Target, a bacterial cupin 2 conserved barrel domain-containing protein: MREQKENMPVAMEQPGFKLLSPGAWGGMVVEYCECTERIDLGPMMEGLPDDKCPCPHWGYMLKGALHLQYADGTEEVIKDGDLYYMPEGHTGWFEPRSAMIIFSPEAEQKVVAEHIAKKMQG

Starting nanobody: EVQLVESGGGLVQPGGSLRLSCTTSTSLRSFALLGWYRQAPGKQRELVASIGYYDVTNYADSMKGRFTISRDNARNTVFLEMNNLTTEDTAVYYCNAKENIFSPGGDDYWGQGTQVTVSS

In silico complex, binder last:
């Protein structure tokens, strides 16, 4: 299976942030993430264990950079051209004009999506 | 300007069913969370059901198994199917949309509400 960016459904669109996804392929949620502005992941992660994302991610950084902080205090920058593995227990922020391809296990991604929905309710 | 318009309310007998609709003026995909709330006379507004990205749903405990939230992105419409209604379900039902995932608890949009009356 394959898909071009232009044909991917919009999963979410927010000011300065766009997420495209055809859904899950082979048990992995496939996402194309674009940020035009600095996007802080912290508020979204608040309330998860250690206020960090429990979902691991694999993928490729197309442009810009993602600055990561892990629960153990380790820091990492994923920048354009990087193939990456982002283990569980991360938070961070995107630089403006960033884009990345993300593959995430379906079950763990659903936990994060459910958390976000509950947090948005207040 | 974002507008939410509810419809489908009315008078129904106990044990009956209703389907509420909420049509938005913009794409449903631009909202991080869509939901139905209700307010009975003399009570606080309470969550009924919500639907987030990837169609993740949440229901208030008292509504589980009786109510179903869904959406049709092509028609910019969110639905609430209500089954096995009782007089305790009598309330004004409101559609709600929350836009900003990165500032939870920020501004949201509300419809004007649709009355549901369950009466024997």
């Amino acid at each position: 299976m394959r898909e071009q960016k232009e044909n991917m459904p919009v999963a979410m669109e927010q000011p300065g942030f766009k997420l495209l996804s055809p859904g899950a392929w082979g048990g992995m949620v496939v996402e194309y993430c674009e940020c035009t502005e600095r996007i802080d992941l912290g508020p979204m992660m608040e309330g998860l264990p250690d206020d960090k994302c429990p979902c691991p991610h694999w993928g490729y950084m197309l442009k810009g950079a993602l600055h990561l902080q892990y629960a153990d205090g380790t820091e990492e920058v994923i920048k354009d051209g990087d193939l990456y593995y982002m283990p569980e227990g991360h938070t961070g922020w995107f630089e403006p004009r960033s884009a990345m391809i993300i593959f995430s296990p379906e079950a763990e991604q659903k936990v994060v999506a459910e958390h976000i929905a509950k947090k948005m309710q207040g | 300007e974002v507008q939410l318009v509810e419809s489908g309310g009315g008078l129904v007998q106990p044990g009956g069913s209703l389907r509420l609709s909420c049509t938005t003026s913009t794409s449903l995909r631009s909202f991080a969370l869509l939901g139905w709330y209700r307010q009975a006379p003399g009570k606080q507004r309470e969550l009924v059901a919500s639907i987030g990205y990837y169609d993740v749903t949440n229901y208030a405990d008292s509504m589980k198994g009786r109510f179903t939230i869904s959406r049709d992105n092509a028609r910019n419409t969110v639905f609430l199917e209500m089954n096995n209604l009782t007089t305790e379900d009598t309330a004004v039902y409101y559609c709600n949309a929350k836009e900003n995932i990165f500032s939870p608890g920020g501004d949201d949009y509300w419809g004007q509400g649709t009355q549901v009356t369950v009466s024997s």

The site combines a strand around target M12 and Q14, neighboring strands and loops, and a helix running from Q109 to Q121. Residues are numbered sequentially along each chain, not by an antibody scheme. All structures and outcomes here are computed predictions, plausible but untested by experiment.

## Variant 1: F102→Y

Binder F102, in CDR3, rests against target Q14, F17, I39 and M44. With tyrosine there, the variant comes out behind the starting design in the prediction. The ring keeps I39 and M44 but leaves Q14 and F17, perhaps because the added hydroxyl fits poorly in this mostly nonpolar patch.

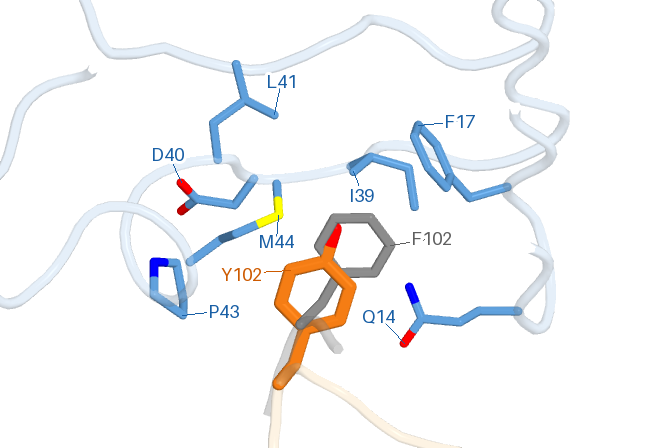
F102→Y near target Q14, F17, I39 and M44, with the old side chain gray, the new one orange and target residues blue. Each close-up shows one of several predicted models, with close polar atoms joined by dashes; some don't hold up in repeat predictions, and the text doesn't count them.

## Variant 2: N100→L

N100, also in CDR3, hydrogen-bonds through its backbone to target Q14. Leucine is predicted to destabilize the complex greatly, and the model finds no reliable placement for the binder. Since leucine has the same backbone groups, the asparagine side chain may matter for the loop's shape.

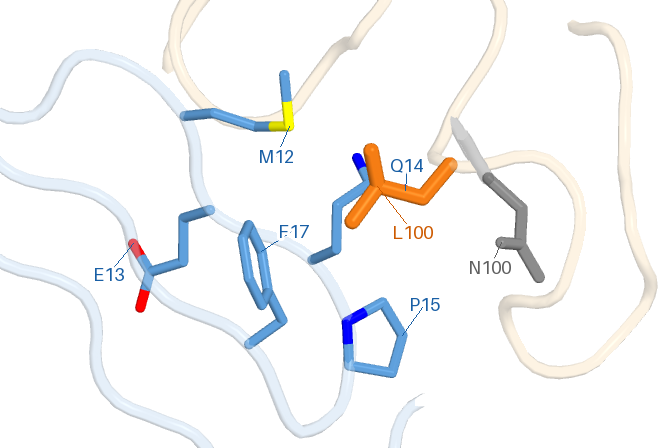
N100→L, laid onto the earlier design's pose, near target E13, Q14 and P15.

## Variant 3: N58→L

In CDR2, N58 only grazes target K118. Predicted affinity is much higher with leucine, and this becomes the best design so far. L58 lies against A117, K118 and Q121 of the target helix, where it probably buries the alanine and the carbon stretches of the longer side chains.

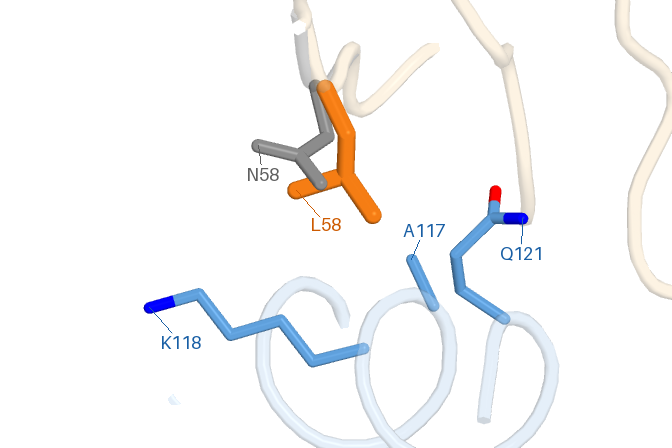
N58→L beside target A117, K118 and Q121.

## Variant 4: Y53→M/P104→R

Binder Y53 contacts target M12, and binder P104 contacts target P43. The modelled interface deteriorates sharply. M53 still meets M12 and R104 forms a salt bridge with target E46, but hydrogen bonds from binder S30 to Q14 and binder Y37 to Q121 disappear. Losing either the aromatic ring or the rigid proline could be responsible.

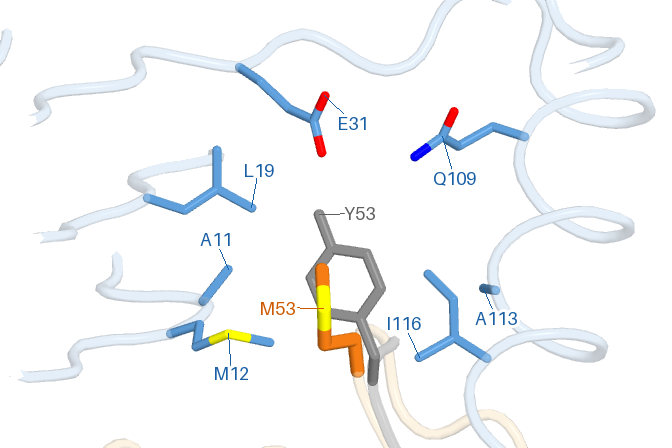
Y53→M among target A11, M12, A113 and I116.

## Variant 5: A32→V/L58→W

A32, in CDR1, touches target M120, while L58 covers A117, K118 and Q121. The pair comes out far behind in the prediction. V32 adds target M12, but W58 merely brushes Q121, and binder Y37 loses its bond to that residue. Tryptophan may be too bulky, although neither mutation is tested alone.

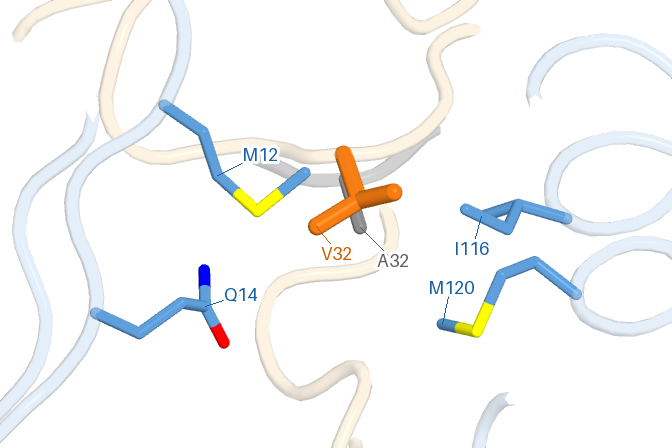
A32→V near target M12, I116 and M120.

## Variant 6: L33→N

L33, in CDR1, sits against target A117, M120 and Q121. Asparagine makes predicted affinity much lower. Only the M120 contact survives, and binder Y54 also loses target V29. An amide is probably a poor substitute for leucine on this largely nonpolar helix face.

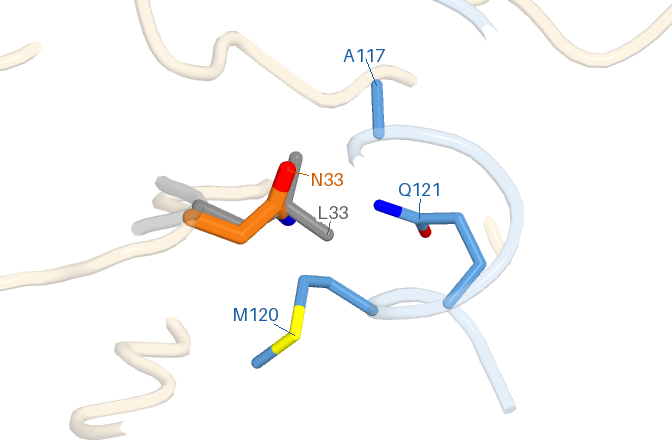
L33→N facing target A117, M120 and Q121.

## Variant 7: R29→S/F102→Y

Binder R29 lies against target V10, hydrogen-bonds to its backbone, and pairs backbone to backbone with E13. F102 occupies the Q14, F17, I39 and M44 patch. Together the mutations are predicted to stabilize the complex, and both are carried forward.

S29 keeps the V10 contact and E13 pairing but not the bond to V10, and Y102 shifts to target P43. Binder S30 loses its bond to Q14, and binder I101 leaves I116. These contacts do not explain the gain. Tyrosine alone fell behind earlier, which points toward serine, but that test predates L58.

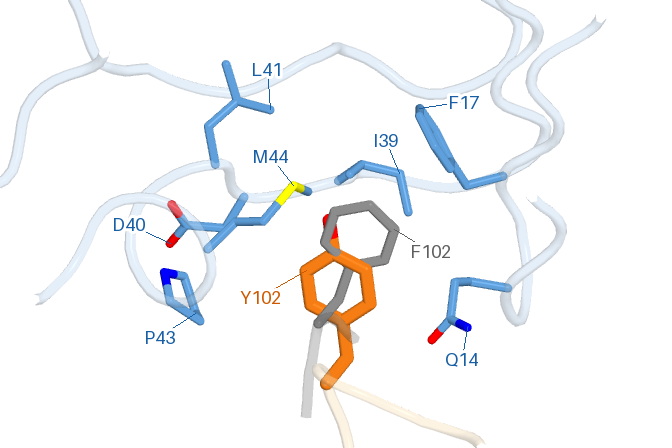
F102→Y near target F17, I39, P43 and M44.

## Variant 8: N100→I

In the best design so far, N100 makes only glancing contact with target Q14 and M120. Isoleucine comes out behind in the prediction. Its own contacts are just as faint, while binder I101 regains I116, Y102 trades P43 for I39, and Y54 loses Q109. The cost may lie in a rearranged loop.

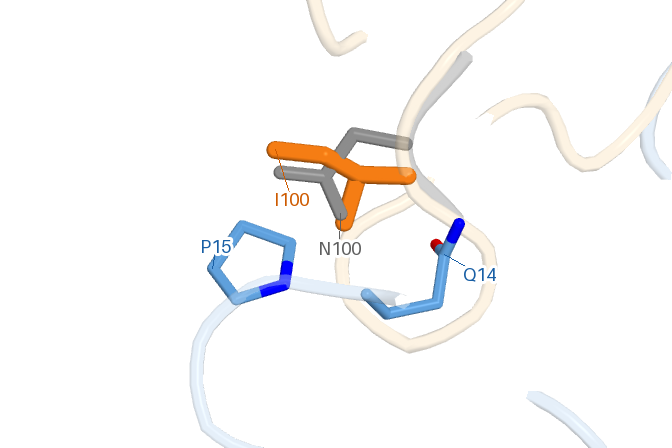
N100→I next to target Q14 and P15.

## Variant 9: Y54→F

Y54, in CDR2, nestles among target A11, L19, S21, V29 and Q109 and hydrogen-bonds to E31. Without its hydroxyl, predicted affinity is lower. F54 retains most of the packing but loses Q109 and cannot bond to E31, which likely leaves that carboxylate beside a nonpolar ring.

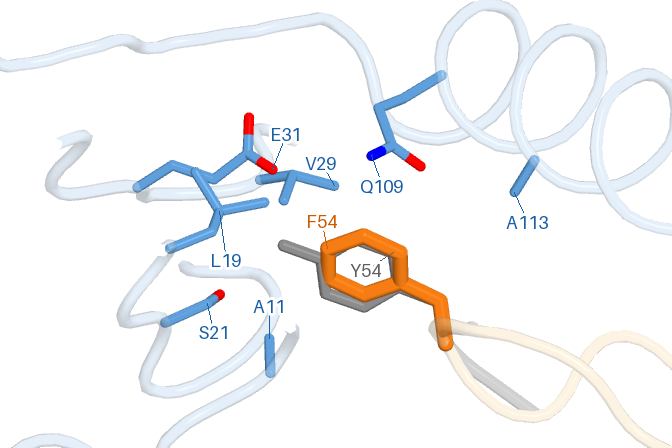
Y54→F among target A11, L19, S21, V29, E31 and Q109.

## Variant 10: A32→F/Y102→W

Binder A32 touches target M120, and Y102 touches target P43. Enlarging both is predicted to destabilize the complex substantially. F32 reaches M12, I116 and M120, and W102 meets Q14, P15, F17 and I39. However, binder Y53 loses a hydrogen bond to Q14, and L58 loses Q121. One or both rings may be displacing established contacts.

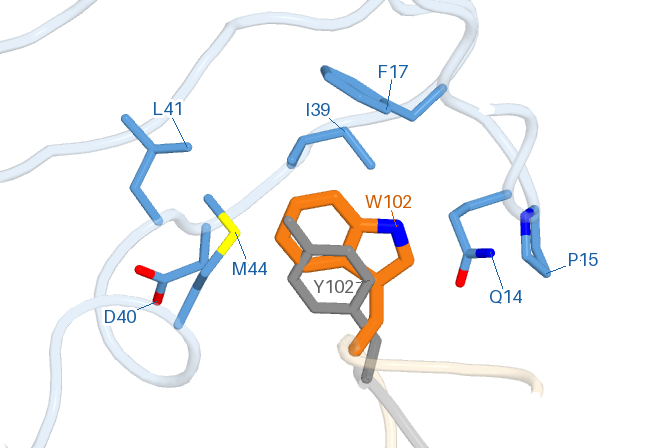
Y102→W beside target Q14, P15, F17 and I39.

## Variant 11: I101→T

I101, in CDR3, contacts target Q14, M44 and M120 and bonds to Q14 through its backbone. The modelled interface deteriorates with threonine. T101 hardly reaches Q14 and M120, and binder Y53 and E99 also lose their bonds to Q14. Isoleucine's nonpolar bulk probably anchors the loop against the two methionines.

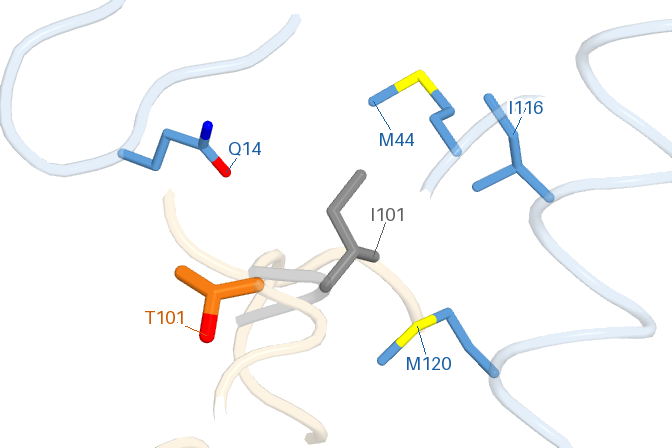
I101→T near target Q14, M44 and M120.

## Variant 12: L58→V

Binder L58 spans target A117, K118 and Q121. Valine, one carbon smaller, comes out behind in the prediction. It only skims A117 and K118 and misses Q121, suggesting that this position needs reach as well as hydrophobicity.

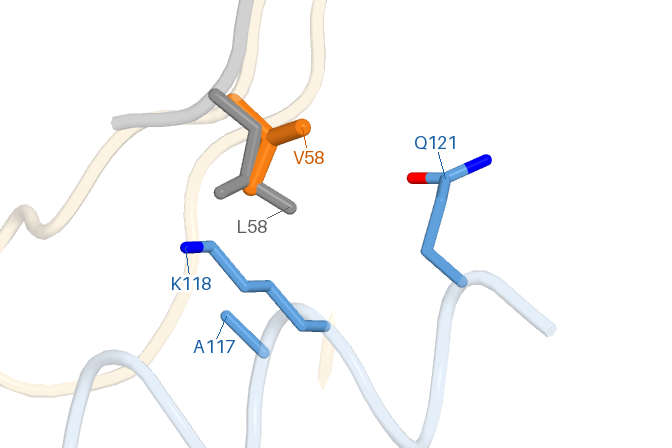
L58→V opposite target A117, K118 and Q121.

## Variant 13: Y53→R/L58→R

Binder Y53 now lies against target A11, M12 and I116 and bonds to Q14, while L58 rests on the helix. With two arginines, predicted affinity is far lower and the binder's placement becomes uncertain. Charges plausibly suit these nonpolar contacts poorly, especially beside target K118, but the two effects cannot be separated.

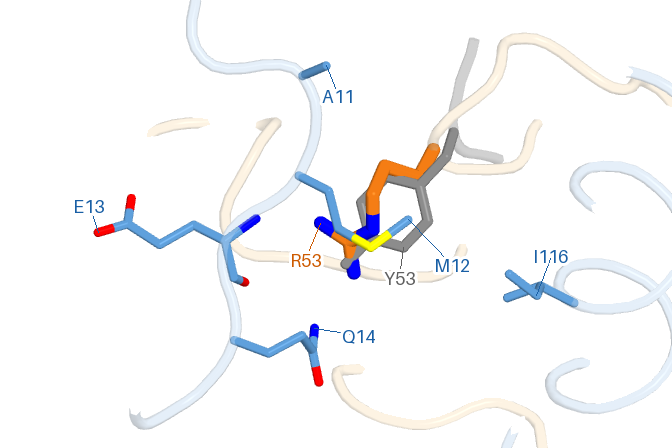
Y53→R, laid onto the earlier design's pose, near target A11, M12, Q14 and I116.

## Variant 14: N100→V

Binder N100 still only grazes target Q14 and M120. The valine variant falls far behind in the prediction. V100 gains target P15 and binder I101 gains M12, so the contacts offer no explanation. As with leucine and isoleucine, the loop may simply prefer asparagine.

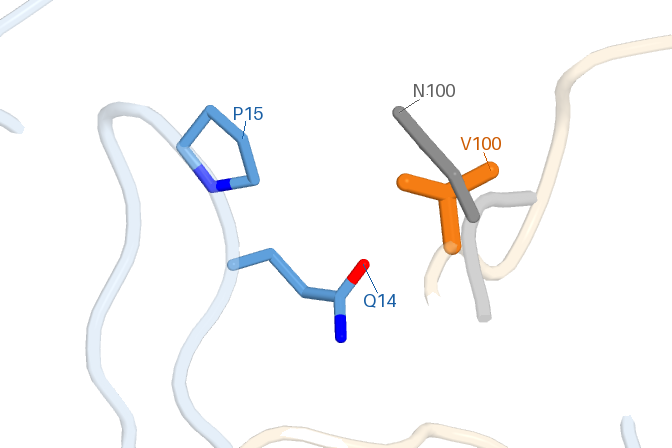
N100→V beside target Q14 and P15.

## Variant 15: F31→I

F31, in CDR1, has no consistent contact with the target. The modelled interface improves with isoleucine, giving a new best design so far. I31 itself just brushes target Q14, but binder S30 recovers its backbone bond to Q14. Binder Y102 moves from P43 to P15, packing against it and bonding to its backbone. The benefit is probably indirect, with the smaller side chain letting neighboring loops settle.

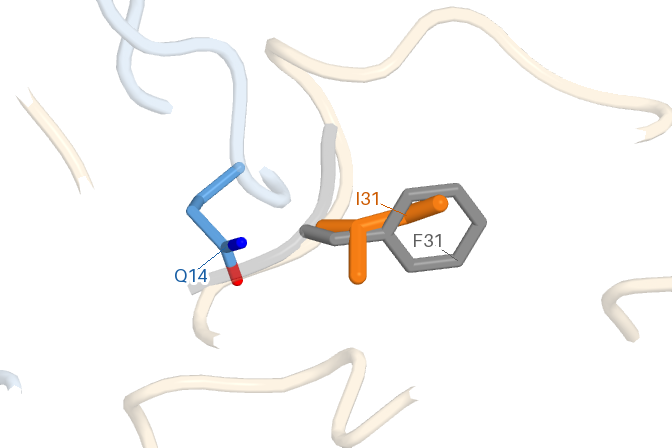
F31→I near target Q14.

## Variant 16: N100→I

With I31 in place, binder N100 remains in only light contact with target Q14 and M120. Isoleucine again gives lower predicted affinity. I100 meets P15, but binder Y102 loses its packing against Q14 and P15, and I101 loses M120. The new side chain appears to disturb its neighbors.

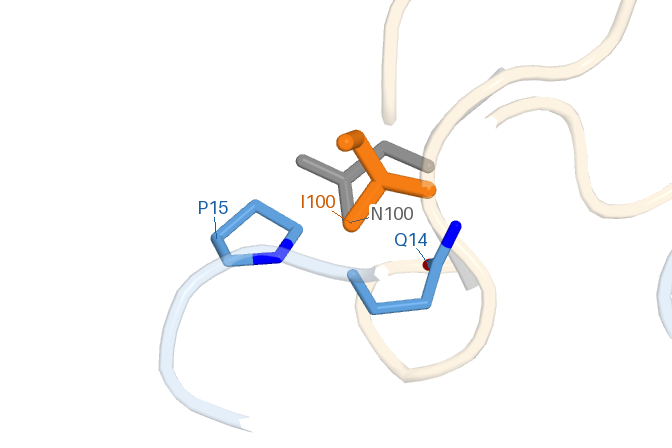
N100→I alongside target Q14 and P15.

## What the predictions favor

The best design overall is variant 15, which carries R29→S/F31→I/N58→L/F102→Y. It comes out far ahead of the start in the prediction, with a confidently modelled interface.

Final sequence: EVQLVESGGGLVQPGGSLRLSCTTSTSLSSIALLGWYRQAPGKQRELVASIGYYDVTLYADSMKGRFTISRDNARNTVFLEMNNLTTEDTAVYYCNAKENIYSPGGDDYWGQGTQVTVSS

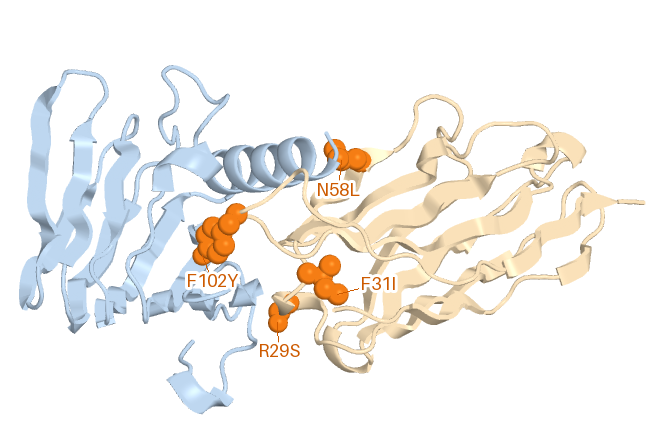
The final complex, with the target pale blue, the binder pale orange and side chains that differ from the start as orange spheres.

Along the target helix, the predictions favor leucine at binder positions 33 and 58, covering A117 and Q121 while framework Y37 and CDR2 S50 hydrogen-bond to Q121. Isoleucine suits position 101, against target M44 and M120. Position 54 favors tyrosine, whose ring packs on the strands while its hydroxyl reaches target E31.

Target Q14 is the polar hub, bonding to binder Y53 and the backbones of S30, E99 and I101. Residues with little direct contact matter too: the predictions prefer isoleucine to phenylalanine at 31, and asparagine to every aliphatic residue tried at 100. S29 and Y102 are supported only as a pair.

The predictions argue against asparagine at 33 or 58, threonine at 101 and valine at 58. Enlarging A32, replacing Y53 or P104, and adding tryptophan or arginine all fare badly, though only in combinations. Overall, this target appears to want moderately sized nonpolar side chains on its helix and undisturbed hydrogen bonds around Q14 and E31.